# Editing an antibody Fv against the ferric uptake regulation protein

Target, the ferric uptake regulation protein: MARTIQTAGTGLPAGVETLLDQAAAVCLARAVRLTEIRRLVLGLVLAADRPLGAYDLLEQIRATRGRPVAPPTVYRALDFLMEQGLIHKIERLSAFAGCRHMLESGHACHGHVHAAQFLICGKCGRVTELDDPHILKALLEVTRARGFSVRQTTIEAEGLCAACA

Starting Fv: VH: EVQLQQSGAELVRPGASVKLSCTTSGFILAYAFIHWVKQRPEQGLEWIGRLYGLKNSIKYDPKFQGKATITVDTSSNTAYLHLSSLTSEDTAVYYCDGFRQSYGLRYWGPGTSVTVSS VL: DIVMTQSPSSLTVTTGEKVTMTCKSSQSMYYDDGSVSWLTWYQQKPGQSPKLLIYWASTRHSGVPDRFTGSGSGTDFTLSISGVQAEDLAVYYCQNLYKLPLTFGAGTKLELK

Modelled complex:
């Protein structure tokens, strides 16, 4: 095999680069492009130990590239990534978290978006993502009984984590 | 609904210190940016500094280093501005404003009047 | 530090007139794509806190009347008010949100005749 490109990525962990390659494959299957800026935004969100807001992303992009991007460029990238189901917006925080479960499964291209379930500590802002099928099942049972067809759902629960209780 | 509430007016002597508070509601302060702005009587606005609460990241205008100290208590959703070694030039209204990360939205507090008189 | 220079320092006009004021930065506020500068305009009425008017140089904040128009990029920015009304009596400030420290201009005071 010809010489392959060694570790790529702008300082992102190798595990994140694998997820980004999978995201690029999902985008290709949908006939859309994971452009350089879209890939960088997704990578920063996936690499973060917490949800990131748009201003956090602007600062981190500047640090990674050595120069800034315009705010609308970041917002357009975030809108694209949400539309593709690759990130979720946490409305209570005005911040974004990656959809690691779908990317790690390798089947994200089936076109279904998993229901995002978040526990948010109202004091410290710690976020725990759940993937509990019982919660989703209960929601779908109740909504179907009322004739409501759920297209997409996000569940945010604000409370106190064990450390802040 | 997002609101910022600021502490009441202060009348203080030269050389003293004062601690101003800015209590937020309607969002989690840990994910917000809080800026402090000074406005002397009949004068314009001066940016003092900003706090990002989650990481306790604080940046100051160099002109205010040594004069102003910004702190936060995320458990009470309150940011503080401590002013030291007060002089007549510190007589001003001090605003806090909250910057949410969505589309540049800003929410201003009502301001706290500080009067330094001998 | 980016110095924000506003002119004129004050304006006296009658209702219905068009008003134009400027804000100039001492350094270029361009991004790589060259399209938008993070420049914000505020309105401060007597005895009140500042209120967000325009962000990203030209985007009106929700609820701001159409008569307010922001424009410009890089170093030269303009706020225009078409058909000034009595309620527009205020001081108008620009602020650099591009680079720390986040400096304000000195303001333009709008007075009605």
């Amino acid at each position: 095999m010809a010489r392959t490109i060694q570790t790529a990525g702008t300082g992102l962990p190798a595990g994140v680069e694998t997820l980004l390659d999978q995201a690029a494959a999902v985008c290709l299957a949908r006939a859309v492009r994971l452009t350089e800026i879209r890939r960088l935004v997704l990578g920063l969100v996936l690499a973060a130990d917490r949800p990131l807001g748009a201003y956090d992303l602007l600062e981190q992009i500047r640090a990674t590239r050595g120069r800034p991007v315009a705010p609308p460029t970041v917002y357009r990238a975030l809108d694209f990534l949400m539309e593709q189901g690759l990130i979720h917006k946490i409305e209570r925080l005005s911040a974004f978290a990656g959809c690691r479960h779908m990317l790690e499964s390798g089947h994200a291209c089936h076109g279904h978006v998993h229901a995002a379930q978040f526990l948010i500590c109202g004091k410290c802002g710690r976020v725990t993502e759940l993937d509990d099928p019982h919660i989703l099942k209960a929601l779908l049972e109740v909504t179907r009984a009322r004739g409501f067809s759920v297209r997409q759902t996000t569940i945010e629960a604000e409370g106190l984590c064990a450390a802040c209780a | 609904e997002v609101q910022l509430q600021q502490s009441g007016a202060e009348l203080v002597r030269p050389g003293a210190s004062v601690k101003l508070s800015c209590t937020t509601s309607g969002f989690i302060l840990a994910y917000a940016f809080i800026h402090w702005v000074k406005q002397r009587p009949e004068q314009g606005l001066e940016w003092i500094g900003r706090l990002y609460g989650l990481k306790n990241s604080i940046k100051y205008d160099p002109k205010f280093q040594g004069k102003a100290t910004i702190t936060v208590d995320t458990s009470s959703n309150t940011a503080y501005l401590h002013l030291s070694s007060l002089t007549s030039e510190d007589t001003a209204v001090y605003y806090c404003d909250g910057f949410r990360q969505s589309y540049g939205l800003r929410y201003w507090g009502p301001g706290t009047s500080v009067t330094v008189s001998s | 530090d980016i110095v924000m220079t506003q002119s004129p320092s004050s304006l006296t006009v009658t209702t219905g007139e068009k008003v134009t004021m400027t804000c100039k930065s001492s350094q270029s506020m361009y991004y790589d794509d060259g399209s938008v500068s993070w420049l914000t305009w505020y309105q401060q009425k007597p005895g009140q806190s500042p209120k967000l008017l325009i962000y990203w140089a030209s985007t009106r904040h929700s609820g701001v009347p159409d008569r307010f128009t922001g424009s410009g990029s890089g170093t030269d920015f303009t706020l225009s008010i078409s058909g000034v009304q009595a309620e527009d009596l205020a001081v108008y400030y620009c602020q650099n949100l591009y680079k720390l420290p986040l400096t304000f201009g000195a303001g333009t005071k709008l007075e009605l005749k």

The site centered on target Y55, D56 and E59, flanked by the proline-rich stretch from P68 to Y75 and a patch around L93 and G125. Numbering is sequential along each chain, and antibody residues are marked VH or VL. All structures and outcomes were computed, with each edit's effect judged from a predicted interface rather than measured.

## 1. VH Y103F

VH Y103F was predicted to bind worse than the starting design. This CDR-H3 tyrosine had rested against target Y75, with a backbone hydrogen bond to it. Phenylalanine could in principle keep both, yet no reliable complex emerged, so the contacts left the loss unexplained.

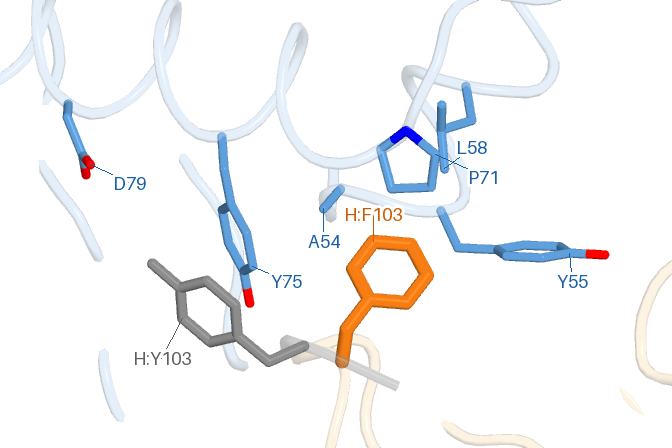
VH Y103F near target Y55 and Y75, with the old side chain gray, the new one orange and target residues blue. Here and below, any dashes link polar atoms that lie close in one sampled model; the discussion ignores those that don't recur across predictions.

## 2. VH I28K and VL Y31E/Y98I

VH I28K with VL Y31E/Y98I was computed to be highly unfavorable, and the Fv could not be placed confidently. Originally, VH I28 had touched target L93, VL Y31 had covered target P68, V69 and A70, and VL Y98 had met target P68. Charged side chains probably suited these nonpolar surfaces poorly.

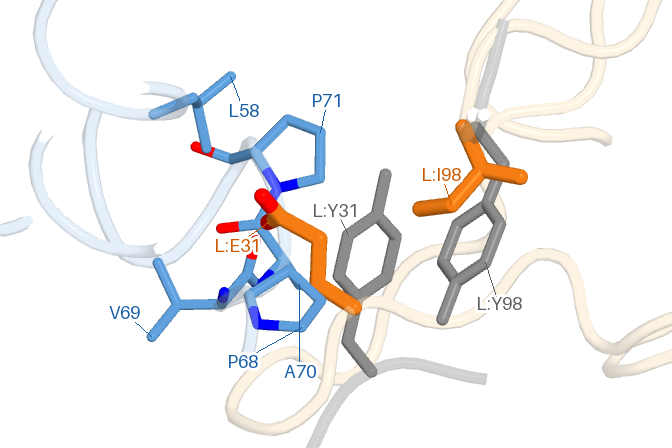
VL Y31E/Y98I laid onto the earlier pose, near target L58 and P68 to P71.

## 3. VH Y31N/Y52F and VL Y31E

VH Y31N/Y52F with VL Y31E was predicted to bind far worse, leaving the pose uncertain. The edits removed the VH Y31 ring from target L93 and G125, the VH Y52 hydroxyl from target R50 and D56, and again the VL Y31 ring. Any of these losses could have mattered.

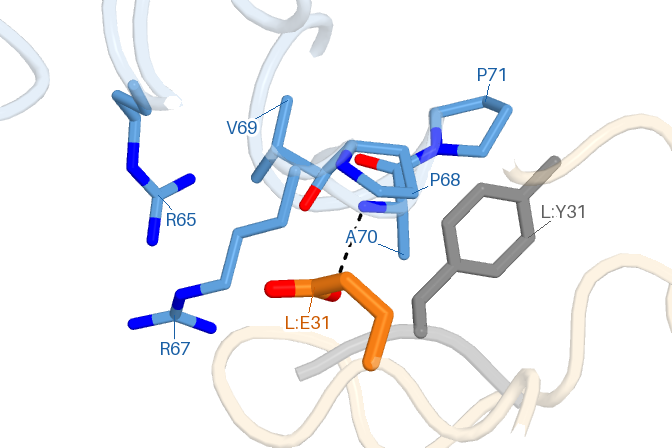
VL Y31E beside target R65 and R67 to P71.

## 4. VH R100L/Q101V and VL Y31L

Combining VH R100L/Q101V with VL Y31L was predicted to be severely damaging. In CDR-H3, VH R100 had hydrogen-bonded to target S94, and VH Q101 to the backbone of target A54, Y55 and D56. Aliphatic side chains cannot make such bonds, a plausible cause, although VL Y31 also changed and no dependable model was obtained.

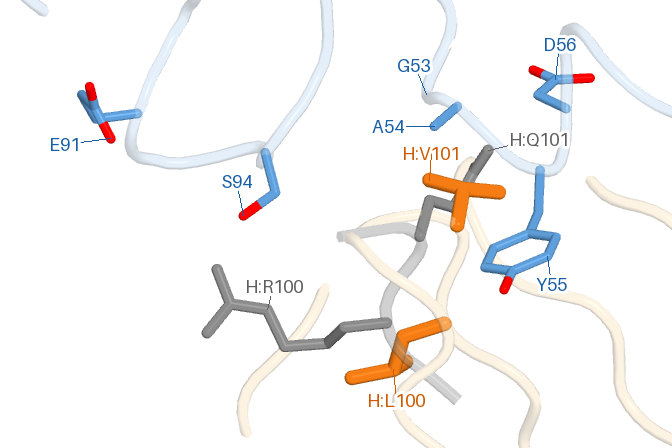
VH R100L/Q101V near target G53 to D56 and S94.

## 5. VH L54R and VL Y31W/W56F

Predicted binding fell sharply with VH L54R and VL Y31W/W56F, and the arrangement was unresolved. VH L54 had only grazed target R50 and C124, whereas VL W56 had lain against target P71, P72 and Y75. Both VL positions stayed aromatic, so ring shape may have mattered, or the new arginine may have been repelled by target R50.

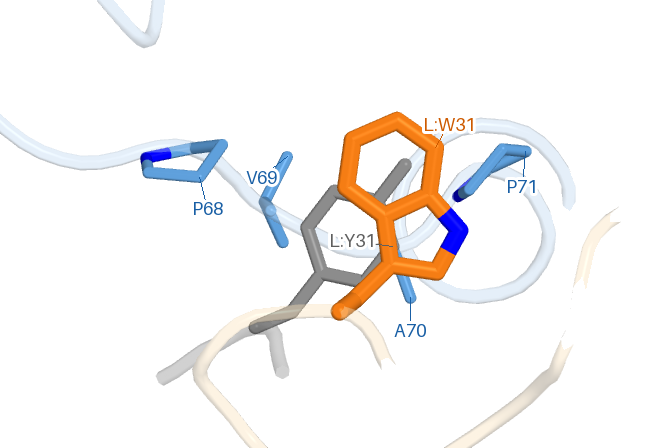
VL Y31W beside target P68 to P71.

## 6. VH K55R

VH K55R was predicted to bind better, replacing the start as the best design so far. The CDR-H2 lysine had made no lasting contact, but arginine settled against target D56 in a salt bridge. Its longer reach and broad guanidinium group probably suited that carboxylate. VL Y98 also gained a backbone hydrogen bond with target R62.

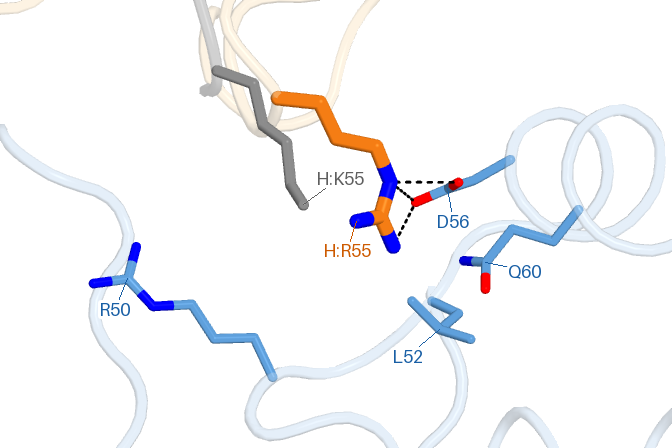
VH K55R near target R50, D56 and Q60.

## 7. VH F33Y

Adding VH F33Y was computed to be unfavorable, and it was not kept. The CDR-H1 phenylalanine had touched target Y55 and E59, while tyrosine kept only the former, and VH Q101 lost its bond to the target A54 backbone. The added hydroxyl apparently disturbed the fit without finding a partner.

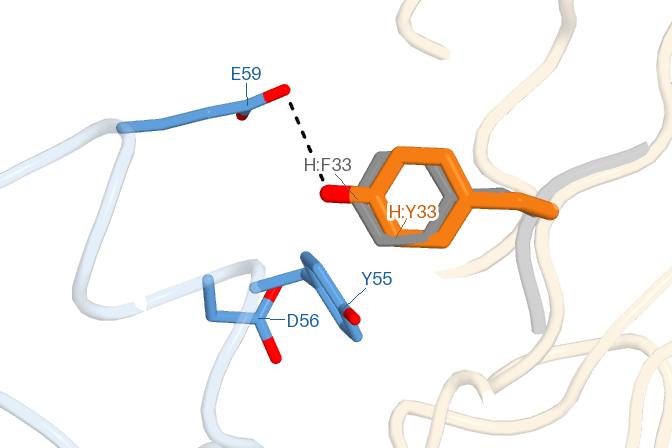
VH F33Y beside target Y55, D56 and E59.

## 8. VH F33Y/F99M and VL W38D

VH F33Y/F99M with VL W38D was predicted to be advantageous, and all three edits were carried forward. This time VH Y33 hydrogen-bonded to target E59. VH M99 preserved the contact with target Y55, although VH Q101 stopped packing there. In CDR-L1, VL D38 gave up tryptophan's contact with target L58, stayed against target Y55 and P71, and added a hydrogen bond to that tyrosine.

Since VH F33Y alone had been unfavorable, the smaller side chains around target Y55 may have let it sit differently. Their separate contributions remained unknown.

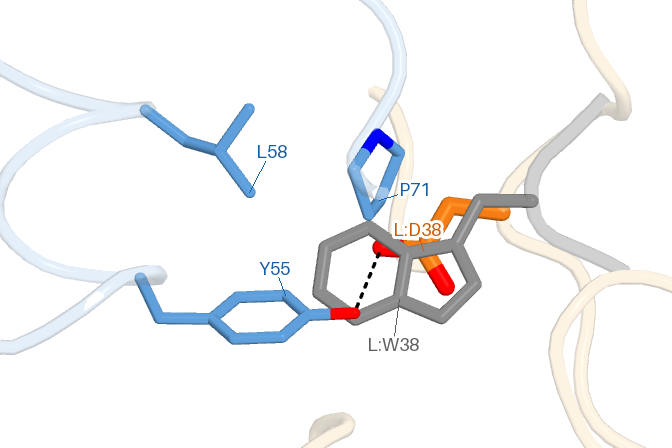
VL W38D near target Y55, L58 and P71.

## 9. VH Y33W/S102R and VL S35N

VH Y33W/S102R with VL S35N was predicted to bind worse than the best design so far. VH W33 touched target Y55 and E59 but lacked the hydrogen bond, VH R102 brought positive charge near target K89, and VL N35 lost serine's faint contacts. New interactions elsewhere apparently did not offset these changes, weaker contact with target Y75 and a broken salt bridge between VL D32 and target R67.

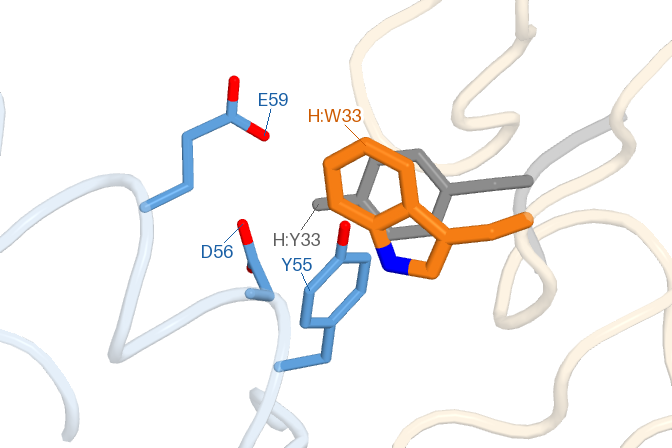
VH Y33W beside target Y55, D56 and E59.

## 10. VL D38E

VL D38E was predicted to be damaging. Glutamate still hydrogen-bonded to target Y55 and touched target P71, but it no longer lay against the tyrosine, and VL W56 lost its own hydrogen bond to target Y55. With charge unchanged, the extra methylene was the likely problem.

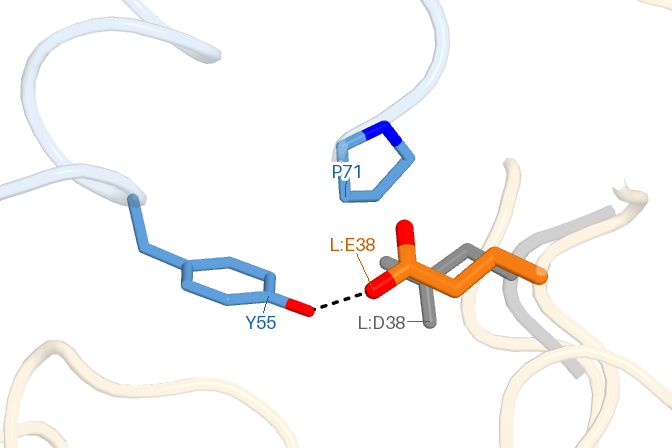
VL D38E near target Y55 and P71.

## 11. VH G104P

VH G104P was predicted to be tolerated, with no clear gain, so glycine stayed. Proline pressed against target Y55, which glycine had only brushed, and VH S102 gained a backbone hydrogen bond with target Y75. VH Y33 lost its packing against target E59, perhaps cancelling the benefit.

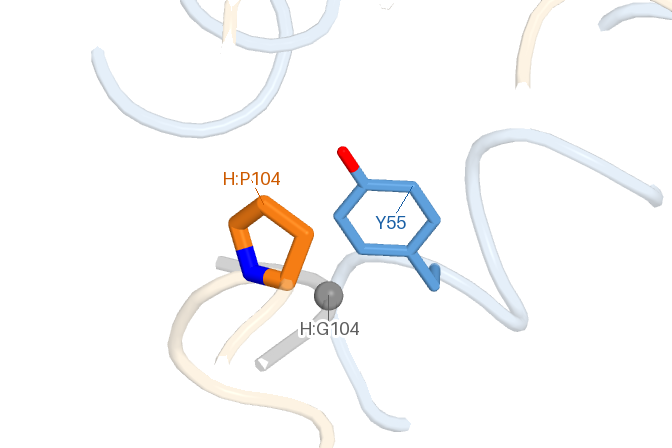
VH G104P beside target Y55.

## 12. VH Y33H/R100N and VL Y31V

Much weaker binding was predicted for VH Y33H/R100N with VL Y31V, and no trustworthy pose remained. VH R100 had been making only marginal contact with target S94. The likelier causes were therefore the lost tyrosines: VH Y33 at target E59, and VL Y31 across target P68 to P71.

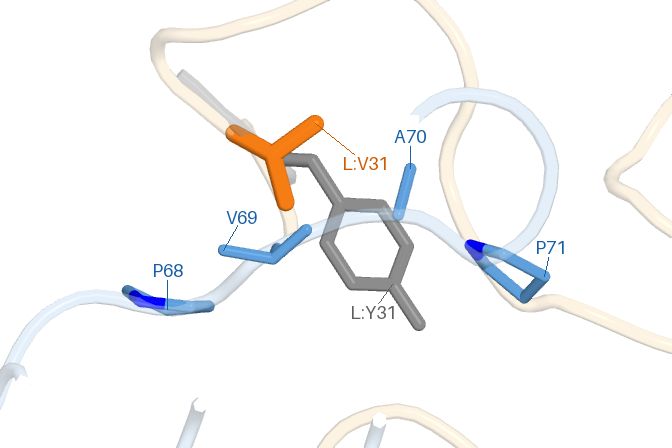
VL Y31V beside target P68 to P71.

## 13. VH Y31F/R50Q/R55S

VH Y31F/R50Q/R55S was computed to be unfavorable. VH F31 retained most of the packing but lost the hydrogen bond to the target G125 backbone. Replacing the arginines removed salt bridges to target E59 and D56. VH K59 took up target E59, and VH Y33 switched from it to target D56, but such rearrangements seemingly fell short.

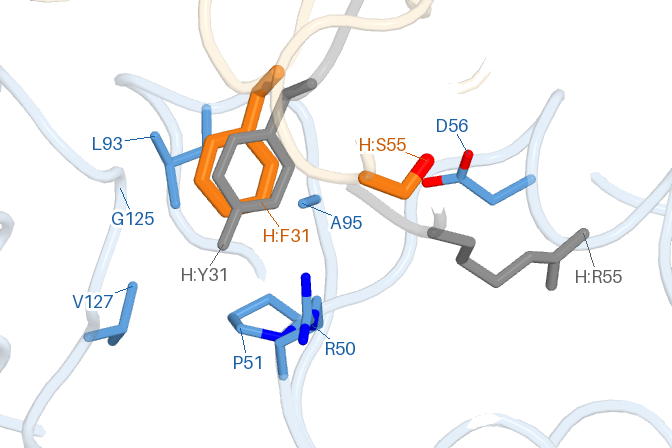
VH Y31F/R55S near target P51, D56, L93 and G125.

## 14. VH G53Q

VH G53Q was computed to be favorable and was kept. Neither residue contacted the target consistently, so the effect was probably indirect. VH Y33 gained a hydrogen bond to the target D56 backbone, and VH R55 regained packing against that aspartate. Replacing a flexible glycine may have steadied CDR-H2.

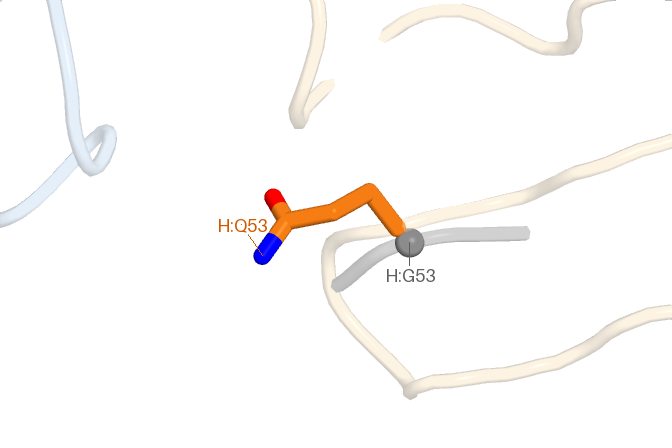
VH G53Q, with no target residue close enough to draw.

## 15. VH I28K/Y31E and VL Y31F

VH I28K/Y31E with VL Y31F was predicted to bind far worse and gave no convincing complex. VH I28 and VH Y31 had together covered target P51, L93, A95, G122 and G125, a largely nonpolar patch where burying charges was probably costly. Losing the VL Y31 hydroxyl may also have contributed.

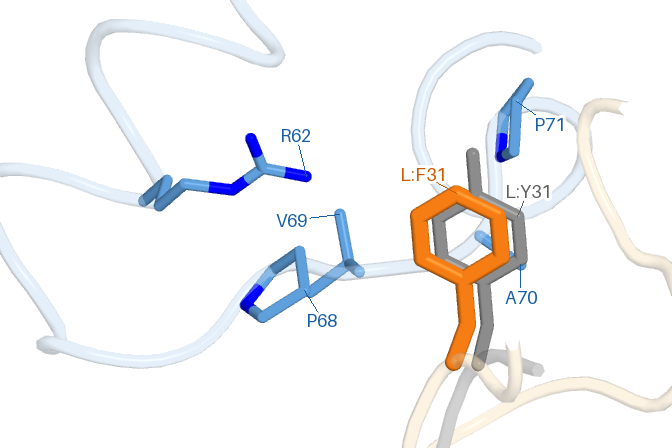
VL Y31F near target R62 and P68 to P71.

## The resulting Fv

Design 14 was the best overall and was predicted to bind far better than the start. It carried VH F33Y/G53Q/K55R/F99M and VL W38D.

Final sequence: VH: EVQLQQSGAELVRPGASVKLSCTTSGFILAYAYIHWVKQRPEQGLEWIGRLYQLRNSIKYDPKFQGKATITVDTSSNTAYLHLSSLTSEDTAVYYCDGMRQSYGLRYWGPGTSVTVSS VL: DIVMTQSPSSLTVTTGEKVTMTCKSSQSMYYDDGSVSDLTWYQQKPGQSPKLLIYWASTRHSGVPDRFTGSGSGTDFTLSISGVQAEDLAVYYCQNLYKLPLTFGAGTKLELK

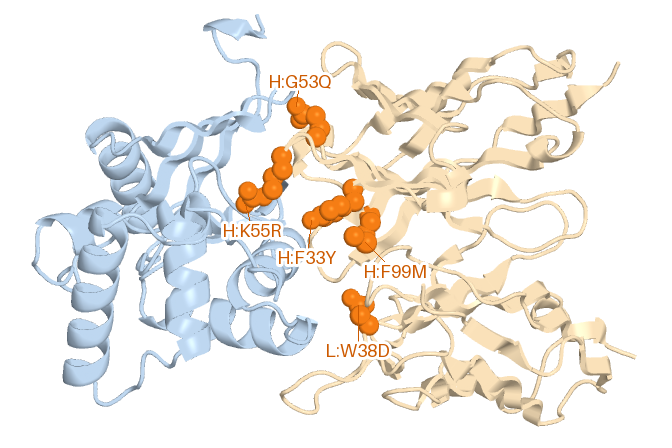
The whole final complex, with the target pale blue, the Fv pale orange and changed side chains as orange spheres.

## What this target wants

The predictions favored arginines at VH 50 and VH 55 facing target E59 and D56, glutamine at VH 101 for the backbone of target A54 to D56, and a supporting glutamine at VH 53. Around target Y55, they favored a combination: tyrosine at VH 33, methionine at VH 99 and a short aspartate at VL 38. On the flanks, the best models kept VH I28 and VH Y31 on the target L93 patch, the rings of VL Y31, VL W56 and VH Y103 along target P68 to Y75, and acidic VL D32 beside target R65 and R67.

The predictions argued against charges on the nonpolar patches, positive charge near target K89, a longer acid at VL 38 and phenylalanine at VH 103. Every design that replaced VL Y31 was predicted to bind far worse, so keeping it looked prudent, although it was never edited alone.